# Shaping a minibinder against BamE

A tryptophan on a beta strand is the landmark of this site on BamE, an outer membrane protein assembly factor from Parvibium lacunae. Near it lie a pair of prolines, a short helix and a glutamine-rich strand. The binder is a 94-residue miniprotein.

Target sequence (possibly one domain of the protein): MGILAWLLGGCSDLARELDPFMQLKSGMSGAQVIDKVGPPQYQQAMPTGEIRWDYTLGPEGQQNYFLWFDGTLNFQRLEPLLSRQNFSQIHTGMTAMAVREKLGPYFYERVYPFKEGVTREWRFADTPSSQTELFYIEFDAQERVQATGYRPDPRQEHG

Starting binder: MIYIFMNPKGNGPLIILPDGKVIIVKPSSFPYIEDLTVEEAKERLKEEFEEVVKTLKEAGVSEKTIEKAKKIFEEKLKEYKDPEGPLIFLKVEE

Folding the sequences together gives this model.
């Protein structure tokens, strides 16, 4: 339901500025958030008493979000995860779990011949109207970050 | 309206009662470590739903409403095919 409201973008460029996640306001109840953006993909109760809802727009979208709630499930703030600032915080030796906590679920996983680890990818754009790119992380066999980089989104090269 | 969220790999179920009260059934700190088959995930979801039913009863939810929740859960479980996909979400009318 929330994804459908977001997808009204076929009507005008204004629809990209009306991202339903950007419409969330501090103090909304969990039920109101669900009505706006749909249910989360994951939920985690934090030791601090906060509740975190994880949303992924992958593999077709270009963002992951953490939504932060207080202990009575009143919405506090939205945290967009896919940005160059967050990508710059990914360093060699980080575990896949630590990466997941910074960027949310990967959109693609690739395995190459003669390579022991996997490469994981996230689609993003610098602004809603920017062309999309892929941020990639090469992991070693122990699922620790070995290298990172950017490459053009193949879907953008055709359009 | 009662909302119920279940994910076999995440924290335990969360319930939103009609008055807005929130119950977290079995919180966990390690939601992303396990690789589950579809069948393993379904067995966990069944176990979690048993705890949901107990929690709804303790919260005073009617047996009629609980039977609606069971029916919706069974329908969602039949369609469950991807343990890496989104959580199971039930929207239950009183």
């Amino acid at each position: 339901m929330g994804i459908l409201a977001w997808l009204l973008g076929g009507c005008s460029d204004l629809a990209r500025e009306l991202d339903p996640f950007m419409q969330l306001k501090s103090g909304m109840s969990g039920a109101q958030v669900i009505d706006k953006v749909g249910p989360p993909q994951y939920q985690q109760a934090m030791p601090t008493g906060e509740i975190r809802w994880d949303y992924t727009l992958g593999p077709e979208g270009q963002q992951n979000y953490f939504l932060w709630f207080d202990g009575t499930l009143n919405f506090q703030r939205l945290e967009p995860l896919l940005s160059r600032q967050n990508f710059s915080q990914i360093h060699t030796g980080m575990t896949a779990m630590a990466v997941r906590e910074k960027l949310g679920p990967y959109f693609y996983e690739r395995v190459y011949p003669f390579k022991e680890g996997v490469t994981r990818e996230w689609r993003f754009a610098d602004t809603p109207s920017s062309q999309t790119e892929l941020f990639y992380i090469e992991f070693d066999a122990q699922e620790r970050v070995q290298a990172t980089g950017y490459r053009p989104d193949p879907r953008q090269e055709h359009g | 309206m009662i909302y119920i969220f279940m994910n076999p790999k995440g924290n335990g179920p969360l319930i939103i009662l009609p008055d807005g009260k929130v119950i977290i059934v079995k919180p966990s700190s390690f939601p992303y470590i396990e690789d589950l088959t579809v069948e393993e995930a379904k067995e966990r979801l069944k176990e979690e739903f048993e705890e949901v039913v107990k929690t709804l009863k303790e919260a005073g939810v009617s047996e009629k409403t609980i039977e609606k929740a069971k029916k919706i859960f069974e329908e969602k479980l039949k369609e469950y095919k991807d343990p890496e996909g989104p959580l199971i979400f039930l929207k239950v009318e009183e």

Every structure and binding outcome here is a computed prediction, and none comes from an experiment. Each variant is made from the current lead, the best design so far, and is compared with it.

## The target's proline loop and adjoining strand

Problem: Make a call on the binder change F89->A: keep, cut, or indifferent?

Solution: Cut; predicted binding worsens. F89, on the binder's fourth strand, rests against the target's I34 and P39. With alanine there, the model cannot place the binder with confidence. A methyl group probably covers too little of this nonpolar patch to stand in for a ring. The starting design remains the lead.

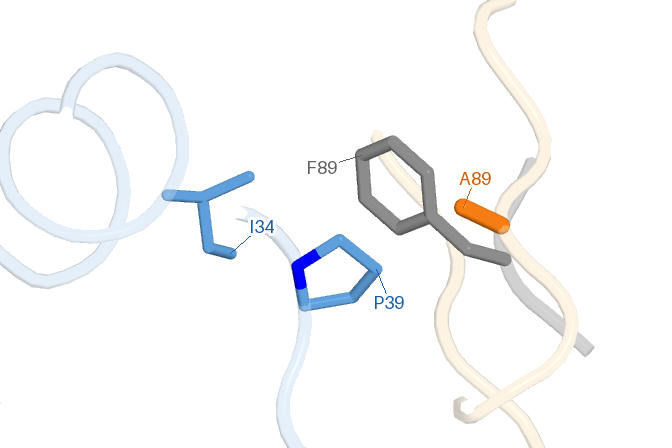
F89->A beside the target's I34 and P39, with the old side chain in gray, the new one in orange and target residues in blue. These views use one predicted model apiece and draw its polar contacts as dashes; the text follows the consensus of the predictions, so the two can differ.

Problem: True or false: N11->K weakens the binder's predicted hold on the target.

Solution: True, it is predicted to weaken. N11 sits in a binder loop against the target's Q43 and Q44. The lysine variant has no reliable docked arrangement, so its contacts are unknown. A long, charged side chain may suit these neutral amides less well than a compact asparagine does. N11 stays.

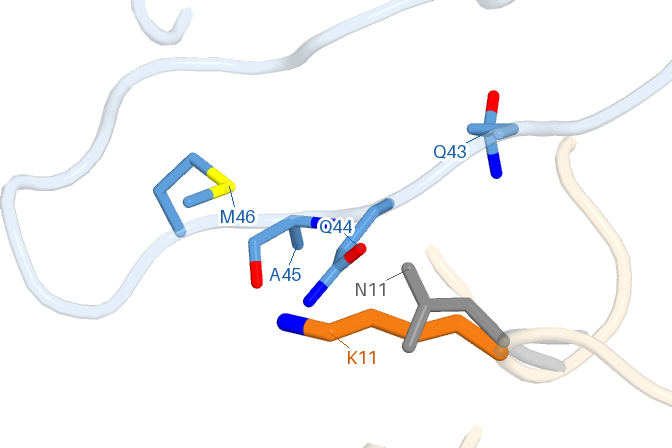
N11->K, laid onto the earlier design's pose, with the target's Q43, Q44, A45 and M46.

Problem: With L87->F, does the modelled binder become less sticky toward the target?

Solution: No, it is predicted to be about equally sticky. L87, in a binder loop, lies against the target's P40 and Q41. Phenylalanine keeps that footing and also reaches P39, while the binder's N11 loses touch with the target's Q43. There seems to be room for a ring here, but no net reward for it. The lead keeps its leucine.

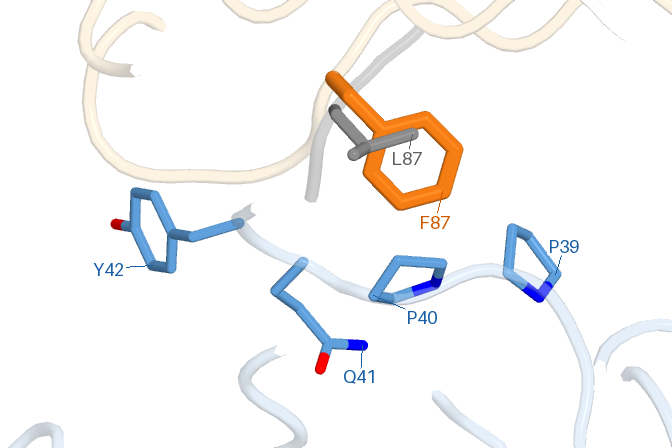
L87->F with the target's P39, P40, Q41 and Y42.

## The binder's first two strands

Problem: Will L14->Y let the binder engage the target more strongly in the model?

Solution: No, predicted engagement is weaker. L14, on the binder's second strand, leans on the target's Q43. With tyrosine, the binder's position on the target becomes uncertain. One inference is that a long, rigid ring fits poorly in the space that leucine fills. The change is dropped.

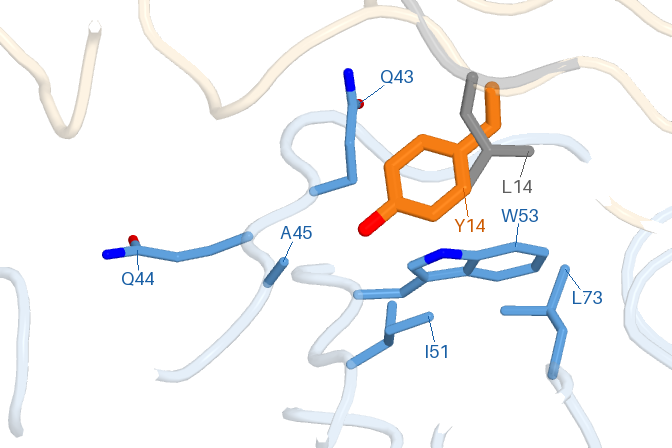
L14->Y among the target's Q43, Q44, A45, I51, W53 and L73.

Problem: Is predicted binding lost with F5->Y?

Solution: Yes, predicted binding declines. F5, on the binder's first strand, nestles among the target's I34, P39, P40 and W53, the landmark tryptophan. Tyrosine adds only a hydroxyl, yet no dependable complex emerges. This largely nonpolar hollow may have neither room nor a hydrogen-bond partner for the extra group. The lead is unchanged.

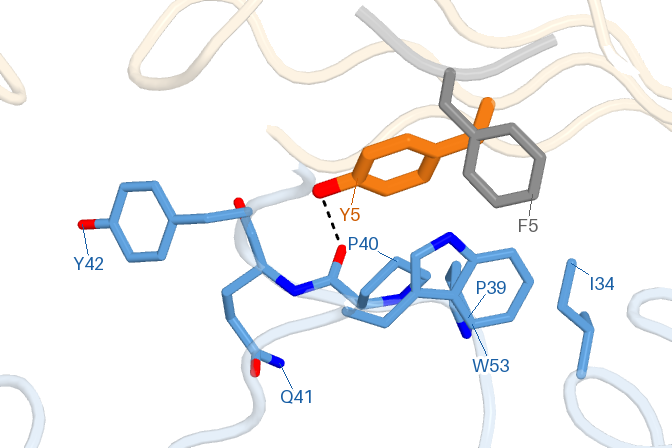
F5->Y with the target's I34, P39, P40, Q41, Y42 and W53.

Problem: Keep, cut, or indifferent: what is your call on L14->W, S29->D and F89->W together?

Solution: Cut; the binder is expected to bind less well. In the lead, L14 meets the target's Q43, the loop residue S29 only grazes its Q44, and F89 covers its I34 and P39. The variant adds two bulky rings and a negative charge, and the model finds no convincing placement for it. Crowding at binder position 14 would agree with the tyrosine result, but no single change can be blamed. All three are discarded.

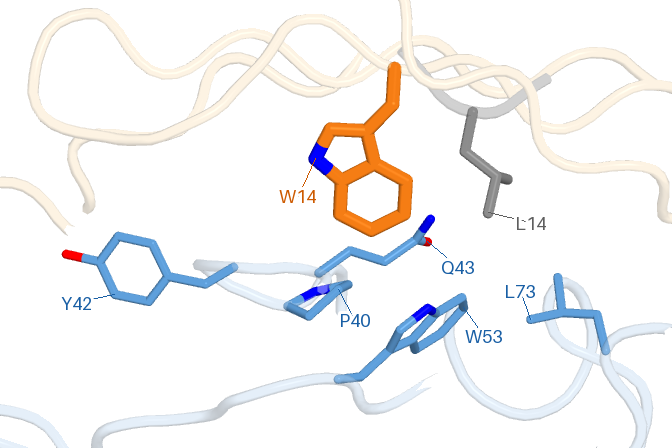
L14->W with the target's P40, Y42, Q43, W53 and L73.

Problem: True or false: L14->I makes for a weaker binder in the prediction.

Solution: False, it is predicted to become a stronger one. Isoleucine retains leucine's contact with the target's Q43 and adds one with I51. The binder also shifts: its N7 moves a hydrogen bond from the target's Q41 backbone to the Q43 backbone, its N11 trades the target's Q43 for A45, and its F5 leaves the target's P39.

Isoleucine is the same size as leucine but branches closer to the backbone, a shape that suits beta strands. That shape may seat the binder better, whereas the larger rings tried here may crowd it. This variant becomes the current lead.

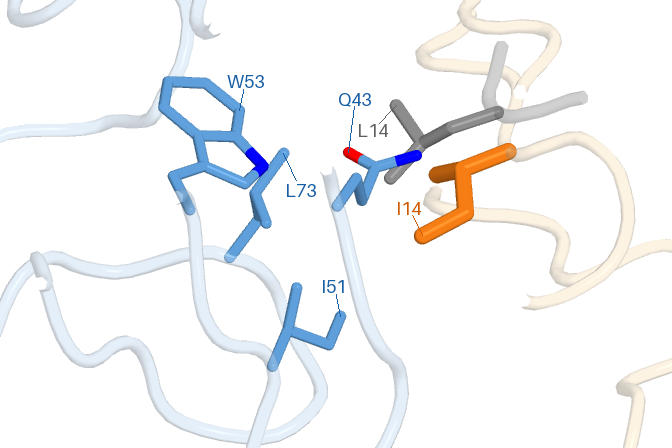
L14->I with the target's Q43, I51, W53 and L73.

Problem: Does F5->L leave the modelled binder less sticky?

Solution: No, it is predicted to be much stickier. In the current lead, F5 touches the target's I34, P40, Q43 and W53. Leucine gives up side-chain contact with I34 and Q43, stays against P40 and W53, and forms a hydrogen bond to Q43 through its own backbone. Elsewhere, the binder's I24 meets the target's I51 and its P86 meets the target's Q41, while its N7 loses the bond to the target's Q43.

A smaller nonpolar side chain plausibly lets the two proteins settle together more comfortably, which also fits the setback with tyrosine. Touching more residues is evidently not the same as fitting well. L5 is carried forward in the new lead.

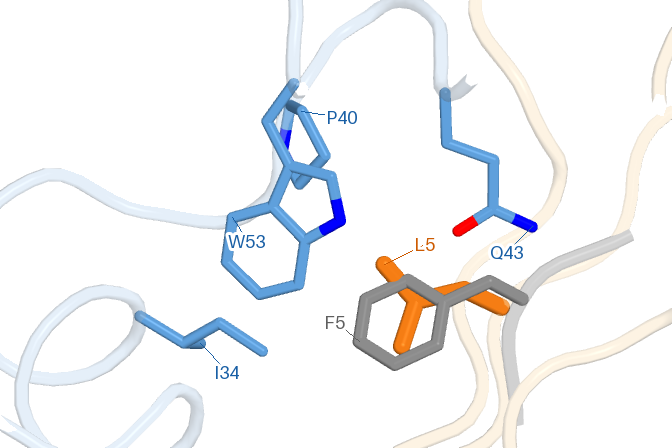
F5->L with the target's I34, P40, Q43 and W53.

## The flanks of the interface

Problem: Will I24->K, G85->L and L87->I together let the modelled binder engage more strongly?

Solution: Yes, more strongly, by prediction. On the binder's third strand, I24 lies against the target's I51, whereas K24 hydrogen-bonds to the backbone of the target's G71. Lysine's long reach and terminal amine suit an exposed loop backbone. In the binder's late loop, G85 skims the target's Q41 and Y42, and L85 merely skims Y42. I87 keeps L87's contacts with the target's P40, Q41 and Y42, including a backbone-to-backbone hydrogen bond with Q41, but lets go of Q43.

Other contacts rearrange. The binder's N7 regains its bond to the target's Q43 as L5 loses its own. The binder's I16 reaches the target's A31, I14 leaves the target's I51, and E84 exchanges a backbone hydrogen bond to the target's Y42 for a packing contact. The gain cannot be assigned to any one change, and all three enter the current lead.

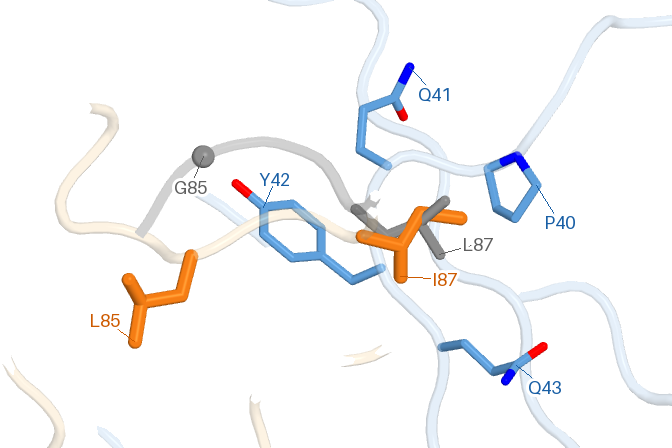
L87->I and G85->L with the target's P40, Q41, Y42 and Q43.

## The binder's first strand and the target's helix

Problem: Is binding lost in the model with M6->L?

Solution: Yes, predicted binding declines sharply. Neither methionine nor leucine at this first-strand position makes lasting contact with the target. The binder's Y32 gains contact with the target's Y42 and its E84 loses it, which hardly explains so large a drop. A branched side chain might disturb the binder's own packing, but that is a guess. M6 stays.

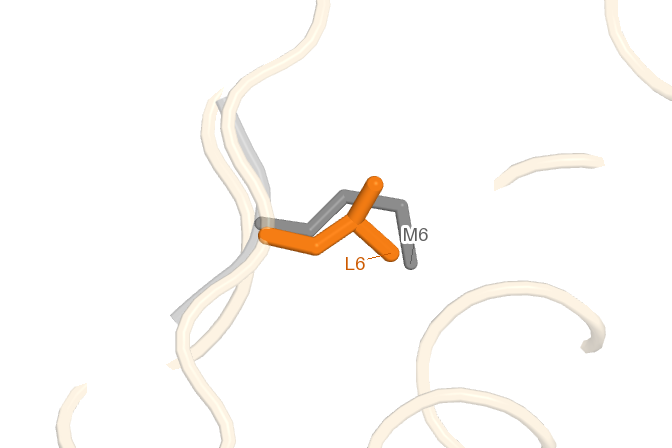
M6->L, with no target residue close enough to be drawn.

Problem: Give a verdict on Y3->I: keep, cut, or indifferent?

Solution: Cut; predicted binding worsens greatly. The binder's Y3 lays its ring against A31 and I34 of the target's helix and hydrogen-bonds to D35. Isoleucine preserves the nonpolar contacts but has no group to make that bond. The binder's E84 and P86 also come away from the target's Y42. Nonpolar contact alone appears insufficient here, and the lead keeps Y3.

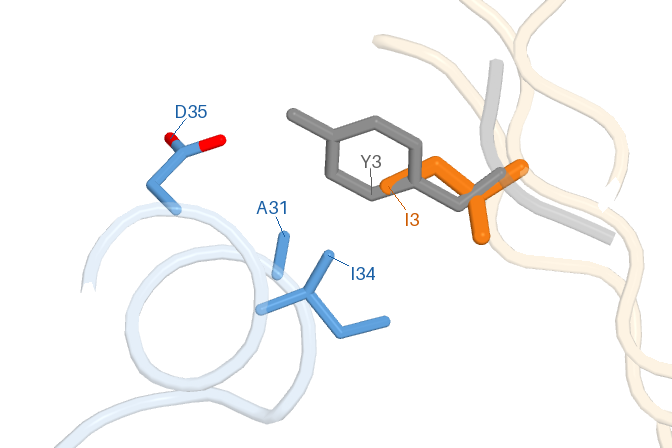
Y3->I with the target's A31, I34 and D35.

Problem: True or false: L5->F, which restores the starting residue, weakens predicted binding.

Solution: True, it is predicted to become far weaker. The binder's L5 fits against the target's P40 and W53, and with phenylalanine back the model no longer settles on a trustworthy complex. Earlier leads accommodate that ring, so the present arrangement may leave less room for it. The comparison favors leucine in both directions, and L5 is retained.

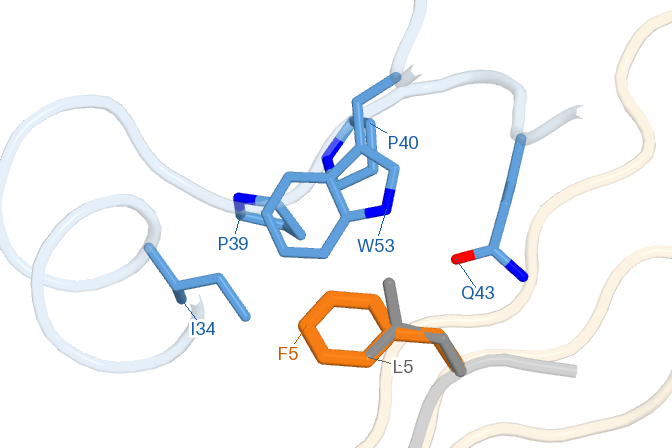
L5->F, laid onto the earlier design's pose, with the target's I34, P39, P40, Q43 and W53.

Problem: With Y3->R, is the binder expected to become less sticky?

Solution: Yes, much less sticky in the prediction. Arginine still touches the target's A31 and I34, and it replaces tyrosine's hydrogen bond to D35 with a salt bridge. The binder's Y32 loses contact with the target's Q44. The charge pairing looks attractive, but a flexible side chain is costly to pin down, and a charged one is costly to pull from water. Taken with the isoleucine result, this suggests that the site prefers a rigid ring with a polar tip. Y3 stays.

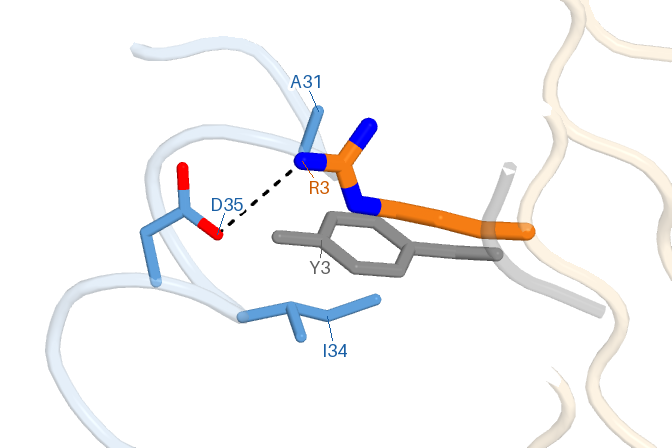
Y3->R with the target's A31, I34 and D35.

## The binder's loops along the target's strand

Problem: Will N7->P, P27->S and E47->K together strengthen predicted engagement?

Solution: No, the variant is predicted to engage about as strongly. The binder's loop residue N7 hydrogen-bonds to the backbone of the target's Q43, while proline only brushes that residue. The binder's N11 also loses its bond to the backbone of the target's A45. Binder positions 27, in a loop, and 47, in a helix, make no steady contact before or after. These loop bonds may be dispensable, or the other changes may offset their loss. None of the three is adopted.

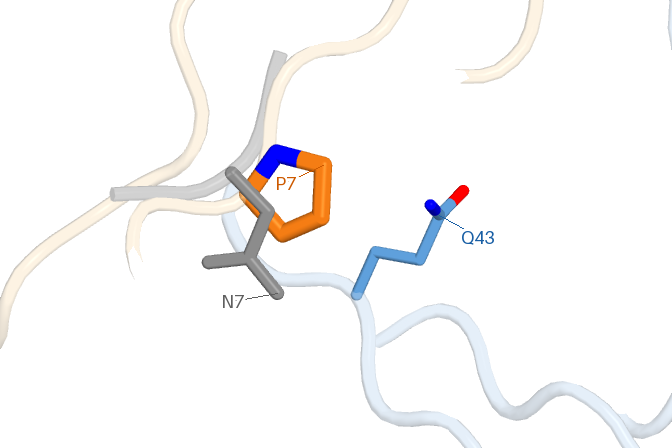
N7->P beside the target's Q43.

Problem: Is predicted binding lost with P86->K?

Solution: No, it is about preserved in the model. The binder's loop residue P86 rests on the target's Y42, and lysine's longer chain spans both Q41 and Y42. Meanwhile the binder's I16, Y32 and E84 lose contact with the target's A31, Q44 and Y42, respectively. The gains and losses may cancel. The current lead keeps P86.

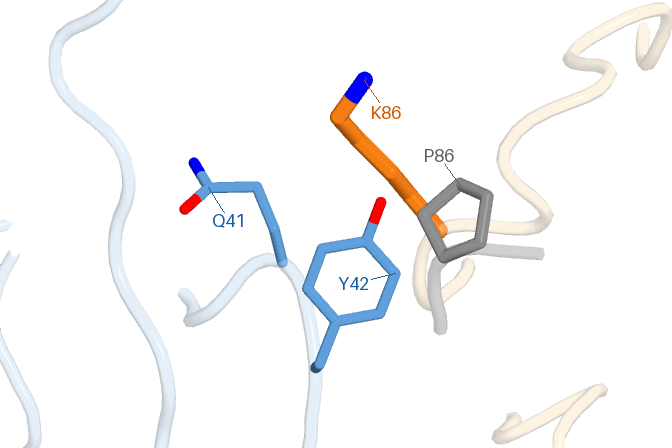
P86->K with the target's Q41 and Y42.

## The whole interface

The best design carries F5->L, L14->I, I24->K, G85->L and L87->I. It is predicted to bind far better than the starting binder, and its interface is modelled with confidence.

Final binder: MIYILMNPKGNGPIIILPDGKVIKVKPSSFPYIEDLTVEEAKERLKEEFEEVVKTLKEAGVSEKTIEKAKKIFEEKLKEYKDPELPIIFLKVEE

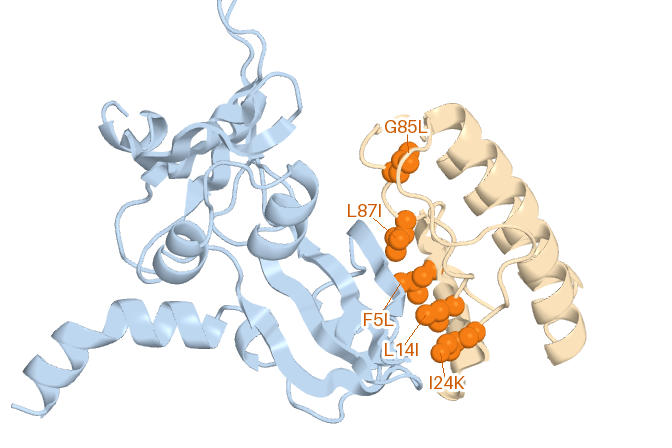
The whole final complex, with the target in pale blue, the binder in pale orange and side chains that differ from the start as orange spheres.

The predictions favor a binder that covers the target's nonpolar patches with closely fitted side chains. Binder position 5 does best with leucine against the target's P40 and W53, and position 14 with isoleucine, which ends up beside I16 and V22 on the target's L73. Rings are better placed at binder position 3, where tyrosine covers the target's A31 and I34 and bonds to D35, and at position 89, where phenylalanine covers the target's I34 and P39.

Around this core, the binder's I87 pairs backbones with the target's Q41, and its K24, N7 and N11 bond to the target's backbone at G71, Q43 and A45, though the separate worth of these bonds is unsettled. Binder positions 86 and 87 appear to tolerate some variety. The predictions argue against aromatic rings at binder positions 5 and 14, alanine at 89, lysine at 11, and isoleucine or arginine at 3. They also favor keeping the binder's M6, even though it makes no steady contact with the target.